The starting design is a 113-residue nanobody, modelled against a helical surface of a minor tail protein (possibly just one domain of it). All structures and binding effects here are computed rather than measured.

Target: MDEVFTPLDDLRTPLEITNRMQWVLHYLRKATYVINELRDDFVEKKNAYLKASKTFQISIAGQGSREDRENRAQIEHWELYEAMTVAEKALQFAREKKSDLEAELSAIQSETKLVIAEQQLAGRIGA

Starting design: DVQLQASGGGSVQAGGSLRLSCVASQNDMDDYVMGWYRQVPGSQRERVALIFRRYISYAGSVEGRFTISRDNAKNSIYLQMNNLKPEDSAVYYCRAEGGGSYWGQGTQVTVSS

Computed backbone of the complex, before any changes:
């Protein structure tokens, strides 16, 4: 059984690599702007929740334990708490996508070295 | 390099509805943070709503009354504004954030008491 294809059947062409690299770099640049906007949104939601929660906790100072008051504040302002956590998930998603693109860029750089090496070998044999 | 065209403003009575539209020049709008902002004379622009992929965020003052949506086939976002109040009167702008910060021209919304 022949499980081995020629190495050139598995490699992308230089044009395909270049096009993919340009695509990745384009989206890496976009990711910075997207992350900044989502970070601002998350901070806004976090501050809204913290302000409402702490205001409520002051109004019930001396009632129950600190943990009890924190739990009551979170329940009282559940919609703000949820808005904060959903905003954080959106921000985390954008950061993960940027990290995936950075990993792909690294992989493309390694693929470029392999394609150059295979073309140099093919040139010695075929040329 | 994203160009945005906003429309749909107008005058309505309190409690009324309007739908704003914003058409983008690019077809990759899922990869932008898109949003609506508003400005009253003498004040800074305030974010009303944003959309990024499936994530949607509203300002507290419009939560439950306004709905942002996206139609990728038309390269458009919308703001459905229901139960309008006089304090919603402003110039509304659409925005795209990604690779730069891009703004549409304003569209006036006026809500009479």
């Amino acid at each position: 059984m022949d499980e081995v294809f020629t190495p050139l059947d598995d490699l992308r062409t230089p044009l395909e690599i270049t096009n993919r690299m340009q695509w990745v770099l384009h989206y890496l640049r976009k990711a910075t702007y997207v992350i900044n906007e989502l970070r601002d949104d998350f901070v806004e939601k976090k501050n809204a929740y913290l302000k409402a929660s702490k205001t409520f906790q002051i109004s019930i100072a001396g009632q129950g334990s600190r943990e009890d008051r924190e739990n009551r504040a979170q329940i009282e302002h559940w919609e703000l708490y949820e808005a904060m956590t959903v905003a954080e998930k959106a921000l985390q998603f954008a950061r993960e996508k940027k990290s995936d693109l950075e990993a792909e860029l690294s992989a493309i750089q390694s693929e470029t070295k392999l394609v150059i090496a295979e073309q140099q070998l093919a040139g010695r044999i075929g040329a | 390099d994203v160009q945005l065209q906003a429309s749909g403003g107008g005058s309505v009575q309190a409690g009324g509805s309007l739908r704003l539209s914003c058409v983008a020049s690019q077809n990759d709008m899922d990869d932008y943070v898109m949003g609506w902002y508003r400005q009253v004379p003498g004040s800074q622009r305030e974010r009303v709503a944003l959309i990024f992929r499936r994530y949607i965020s509203y300002a507290g003052s419009v939560e439950g009354r306004f709905t942002i949506s996206r139609d990728n086939a038309k390269n458009s976002i919308y703001l459905q504004m229901n139960n309008l109040k006089p304090e919603d009167s402003a110039v509304y702008y659409c925005r795209a954030e990604g690779g730069g910060s891009y703004w549409g021209q304003g569209t006036q919304v006026t809500v009479s008491s």

Numbering runs sequentially along each chain, not by an antibody scheme. The binder's CDR1 lies by the target's Tyr27, Lys30 and Val34, and CDR3 by its Tyr33 and Glu37. From CDR2, Phe52 and Tyr55 cover a hydrophobic patch around target Leu38, while framework Arg47 pairs with target Glu37, Asp41 and Glu44.

Each step modifies the baseline, the best design so far. Replaced residues are always the binder's, and the residues they touch are the target's.

## Step 1

Problem: Tyr32 in CDR1 lies against Lys30 and hydrogen-bonds to it. Is Tyr32Trp a neutral change for predicted binding?

Solution: No, it is detrimental. Tryptophan still touches Lys30, but the hydrogen bond disappears, as does binder Asp28's salt bridge to that lysine. The larger ring may unsettle the loop.

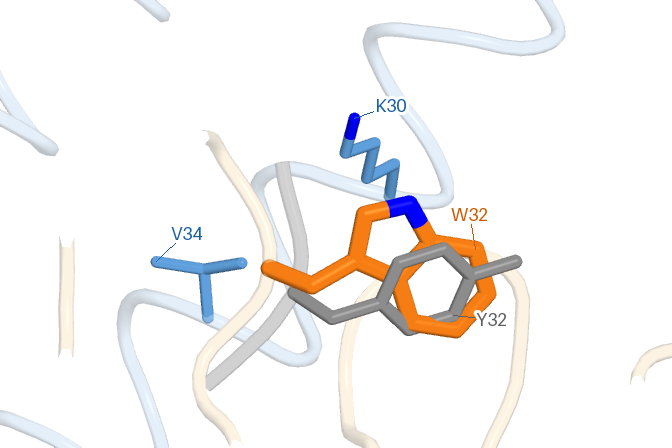
Tyr32Trp beside target Lys30 and Val34, with the old side chain gray, the new one orange and target residues blue. Dashes in these pictures mark polar contacts in a single prediction; a bond that most other predictions lack is treated as absent in the text.

## Step 2

Problem: Val33 in CDR1 contacts Val34, Glu37 and Leu38. Tyr55 covers Leu38, Val86, Ala87 and Ala90 and hydrogen-bonds to Asp41. Is the effect of Val33His with Tyr55Met on predicted affinity positive, negative or null?

Solution: Strongly negative. No reliable binding arrangement emerges. Histidine may crowd its site, and methionine lacks tyrosine's ring and hydroxyl, but their effects cannot be separated.

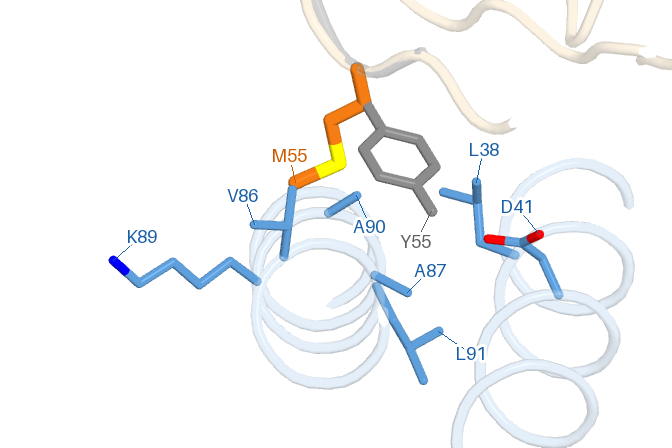
Tyr55Met laid onto the earlier pose, near target Leu38, Asp41, Val86 and Ala90.

## Step 3

Problem: Gly99 in CDR3 only grazes Lys30 and Tyr33. True or false: the Gly99Gln variant is predicted to bind less tightly than the baseline.

Solution: True. Glutamine adds packing against Arg29 and Lys30, so the contacts do not explain the decline.

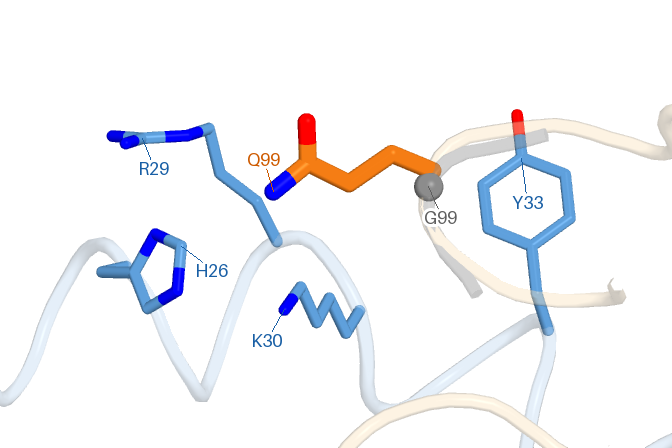
Gly99Gln with target His26, Arg29, Lys30 and Tyr33.

## Step 4

Problem: Asp28 in CDR1 forms a salt bridge with Lys30, which Gly99 skims. Does the Asp28Asn, Gly99Leu variant outperform the baseline in modelled binding?

Solution: No, it underperforms badly and cannot be placed with confidence. Losing a negative charge while bringing a hydrophobic group to a basic patch could be responsible.

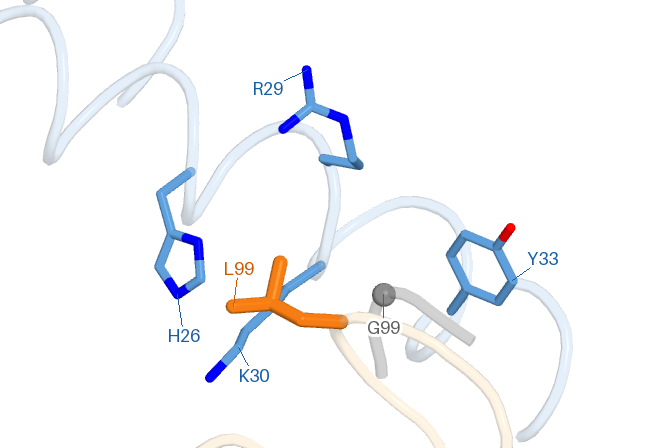
Gly99Leu laid onto the earlier pose, with target His26, Arg29, Lys30 and Tyr33.

## Step 5

Problem: Asp31 in CDR1, Tyr32 and Tyr55 touch and hydrogen-bond to Tyr27, Lys30 and Asp41, respectively. Is the combination of Asp31Leu, Tyr32Phe and Tyr55Ile neutral for predicted binding?

Solution: No, it is highly detrimental, leaving the pose uncertain. All three side chains lose their hydrogen-bonding groups, which plausibly adds up.

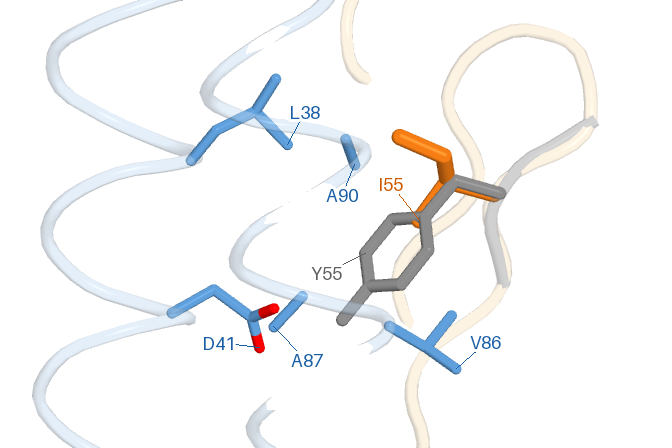
Tyr55Ile laid onto the earlier pose, near target Leu38, Asp41, Val86 and Ala90.

## Step 6

Problem: Phe52 rests on Val34, Leu38 and Phe93. Is the effect of Phe52Trp on computed affinity positive, negative or null?

Solution: Positive, and Trp52 joins the baseline. It keeps those partners and reaches Ala94, although binder Val33 loses touch with Leu38. The broader ring probably fills the hydrophobic patch better.

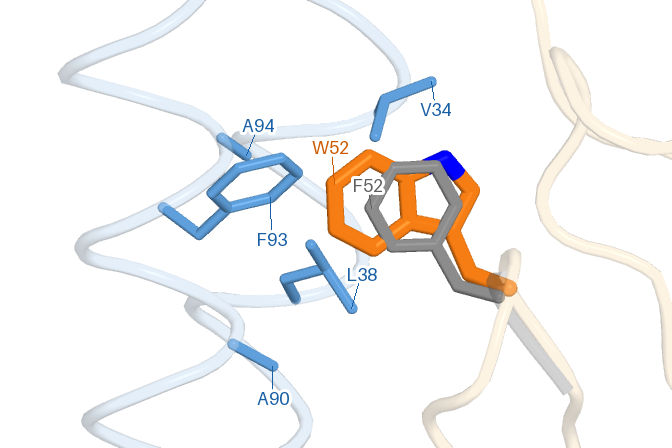
Phe52Trp among target Val34, Leu38, Phe93 and Ala94.

## Step 7

Problem: Val33 contacts Val34 and Glu37, and the backbone of Tyr58 in CDR2 hydrogen-bonds to Lys45. Glu97 in CDR3 leans on Tyr33, near the like-charged Glu37. True or false: Val33Gly, Tyr58Phe and Glu97Asp together weaken predicted binding.

Solution: True. Phe58 keeps the backbone bond and Asp97 keeps both the packing and the repulsion, while Gly33 hardly reaches Val34. That lost packing is a likely, though unisolated, cause.

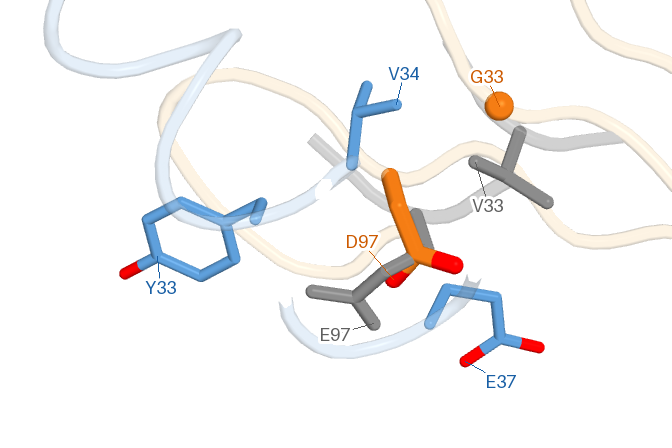
Glu97Asp and Val33Gly with target Tyr33, Val34 and Glu37.

## Step 8

Problem: Ala59 in CDR2 brushes Lys45, and Glu97 still sits near Glu37. Does the Ala59Pro, Glu97Asn variant outperform the baseline in predicted binding?

Solution: Yes, and both replacements are kept. Asn97 stays on Tyr33 and hydrogen-bonds to Glu37, while binder Leu50 gains contact with Glu37 and Trp52 with Lys97. Trading repulsion for a hydrogen bond probably helps, though Pro59, still marginal to the interface, may contribute.

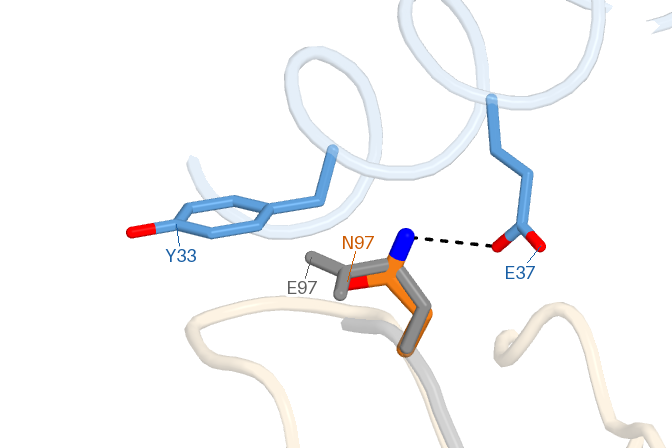
Glu97Asn with target Tyr33 and Glu37.

## Step 9

Problem: Val33 sits against Val34 and Glu37. Is Val33Ala neutral as far as modelled binding goes?

Solution: No, it is detrimental. The binder adopts a different pose, with Ala33 on Trp78. In this setting, the smaller side chain may hold the original arrangement less well.

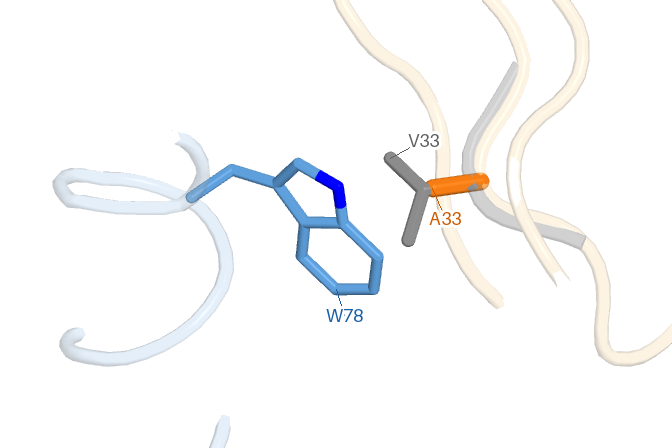
Val33Ala by target Trp78, with the old binder laid onto the new pose.

## Step 10

Problem: Val33 touches Val34 and Glu37, Trp52 spans the hydrophobic patch, and Gly99 skims Arg29, Lys30 and Tyr33. Is the predicted effect of Val33Ala, Trp52Phe and Gly99Leu on affinity positive, negative or null?

Solution: Negative. Ala33 keeps valine's partners and Leu99 meets His26, Arg29 and Lys30, but Phe52 gives up Ala94 and Lys97. At target Lys30, a salt bridge from Asp31 replaces Tyr32's hydrogen bond. Step 6 suggests the smaller ring is partly responsible.

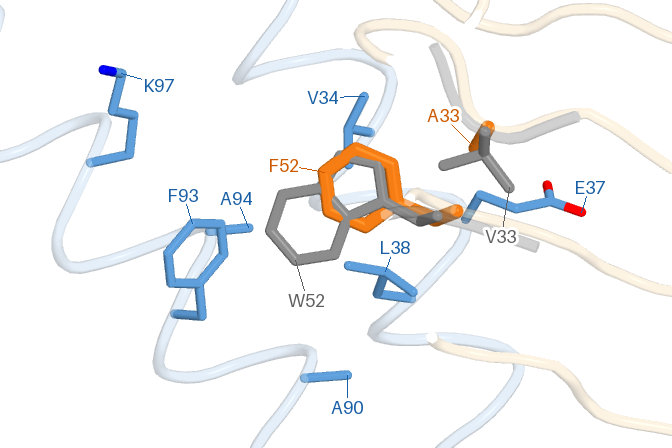
Trp52Phe and Val33Ala with target Val34, Glu37, Leu38, Phe93, Ala94 and Lys97.

## Step 11

Problem: Leu50 in CDR2 lies against Glu37 and Asp41, Trp52 covers the hydrophobic patch, and Asn97 hydrogen-bonds to Glu37. True or false: the Leu50Lys, Trp52Val, Asn97Asp variant is expected to bind less tightly than the baseline.

Solution: True, by a wide margin, and no dependable pose is found. Valine probably underfills the patch and aspartate restores repulsion. Lysine's own effect is unknown.

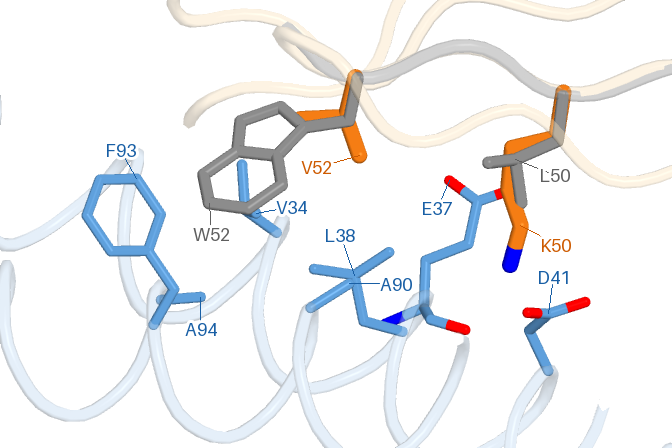
Trp52Val and Leu50Lys laid onto the earlier pose, near target Glu37, Leu38, Asp41 and Phe93.

## Step 12

Problem: Leu50 touches Glu37 and Asp41. Does the Leu50Glu variant outperform the baseline in computed binding?

Solution: No, it falls far short, with no trustworthy placement. A carboxylate pressed between two acidic residues is likely repelled.

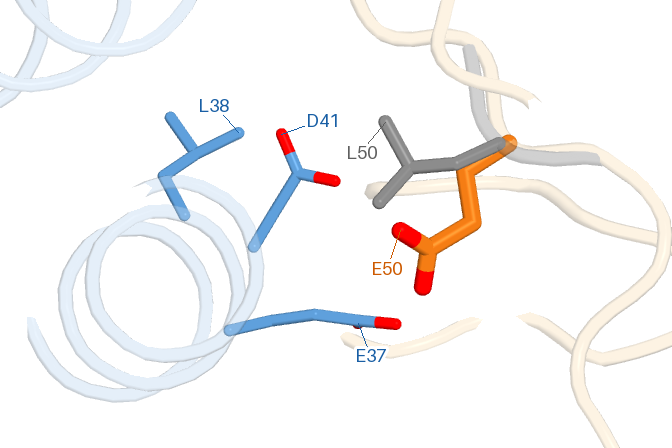
Leu50Glu laid onto the earlier pose, with target Glu37, Leu38 and Asp41.

## Step 13

Problem: Arg53 in CDR2 rests against the like-charged Lys97, while Gly98 and Gly99 in CDR3 graze Lys30 and Tyr33. Are Arg53Lys, Gly98Tyr and Gly99Asp together neutral for predicted binding?

Solution: No, they are detrimental. Lys53 contacts Phe93 and Lys97, Tyr98 hydrogen-bonds to His26 and lies on Lys30, and Asp99 scarcely touches Tyr33. Binder Tyr32 loses Lys30 and Asp31 loses its packing on Tyr27, so the new ring may be displacing CDR1.

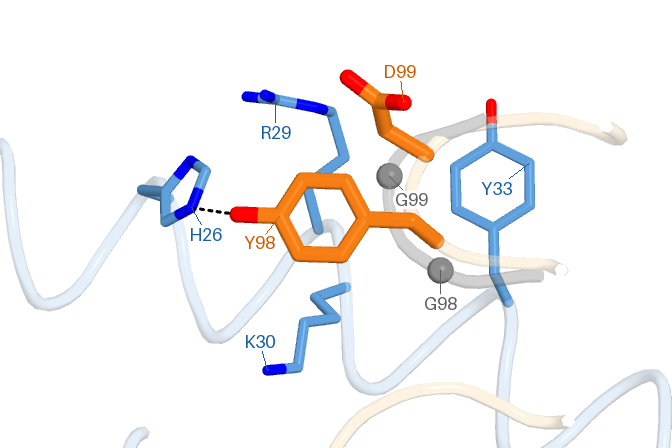
Gly98Tyr and Gly99Asp with target His26, Arg29, Lys30 and Tyr33.

## Step 14

Problem: Tyr32 hydrogen-bonds to Lys30, Leu50 meets Glu37 and Asp41, and Gly99 lies near Arg29. Is the effect of Tyr32His, Leu50Tyr and Gly99Arg on predicted affinity positive, negative or null?

Solution: Strongly negative, and the binder's position becomes unreliable. Tyrosine may be too large for position 50, and arginine brings positive charge to a basic patch, but neither is tested alone.

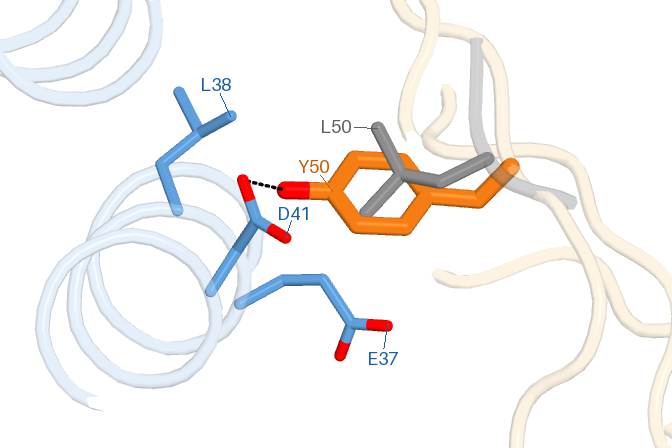
Leu50Tyr with target Glu37, Leu38 and Asp41.

## Step 15

Problem: Tyr32 engages Lys30, Val33 contacts Val34 and Glu37, and Gly99 brushes Arg29, Lys30 and Tyr33. True or false: the Tyr32Ser, Val33Ala, Gly99Asp variant is predicted to bind less tightly than the baseline.

Solution: False; it is predicted to bind more tightly, and all three are kept. Ser32 only grazes Lys30 and Val34, Ala33 retains valine's partners, and Asp99 makes a backbone hydrogen bond with Arg29. Binder Arg47, Arg53 and Ser101 gain packing on Asp41, Phe93 and Tyr33, respectively, while Trp52 leaves Lys97. A slimmer CDR1 and an acid near the basic patch may seat the binder better. Ala33 and Asp99 both appear in weaker variants, so context seems to matter.

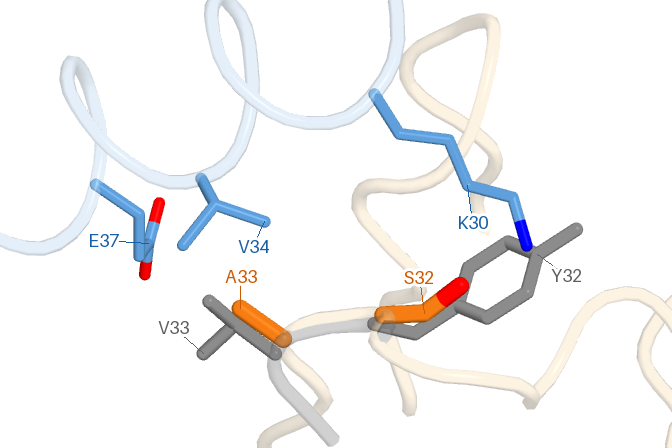
Val33Ala and Tyr32Ser with target Lys30, Val34 and Glu37.

## Step 16

Problem: Ser101 in CDR3 rests on Tyr33. Does the Ser101Phe variant outperform the baseline in modelled binding?

Solution: No, it underperforms greatly. The pose shifts, putting Phe101 on Glu82 and Val86, and binder Leu50, Arg95 and Asn97 lose their interactions with Glu37. The ring probably cannot fit where serine does.

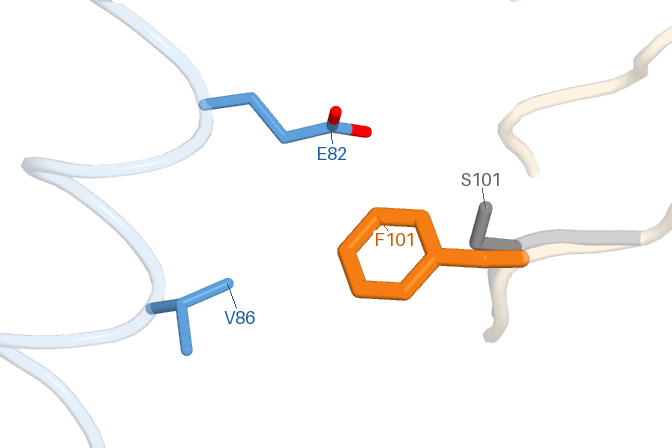
Ser101Phe by target Glu82 and Val86, with the old binder laid onto the new pose.

## What the predictions favor

The best design comes from step 15 and carries Tyr32Ser, Val33Ala, Phe52Trp, Ala59Pro, Glu97Asn and Gly99Asp. Its interface is confidently modelled, and its predicted binding is far better than the starting design's.

Final design: DVQLQASGGGSVQAGGSLRLSCVASQNDMDDSAMGWYRQVPGSQRERVALIWRRYISYPGSVEGRFTISRDNAKNSIYLQMNNLKPEDSAVYYCRANGDGSYWGQGTQVTVSS

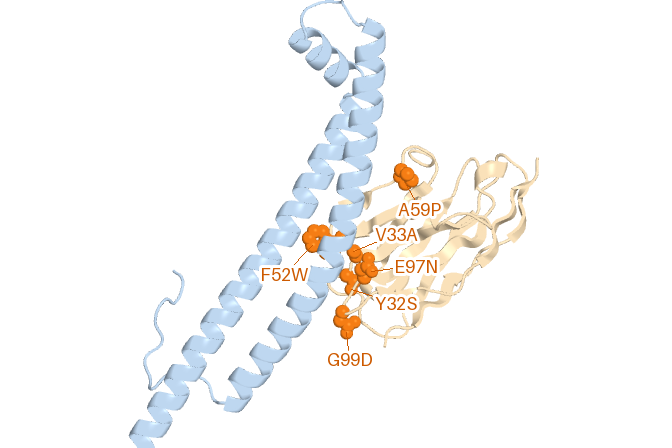
The final complex, with the target pale blue, the binder pale orange and side chains that differ from the start as orange spheres.

On the target's hydrophobic patch, the predictions favor large aromatics: Trp52 over Val34, Leu38, Phe93 and Ala94, and Tyr55 over Val86, Ala87 and Ala90. Only tryptophan's advantage is shown in isolation.

The target's acidic stripe of Glu37, Asp41 and Glu44 is met by positive charges and hydrogen-bond donors. Binder Arg47, Arg95, Tyr37 and Ser57 supply these, though none is varied here, and neutral Asn97 and Leu50 complete the fit. Around target Arg29 and Lys30, the favored design presents acids, including Asp28 and Asp99, with small side chains at binder positions 32 and 33 as part of that combination.

The predictions argue against acids at binder positions 50 and 97, smaller side chains at 52, and bulky rings at 101 or in place of Tyr32. Extra contacts alone are a poor guide, especially when they come at the cost of the network around target Glu37.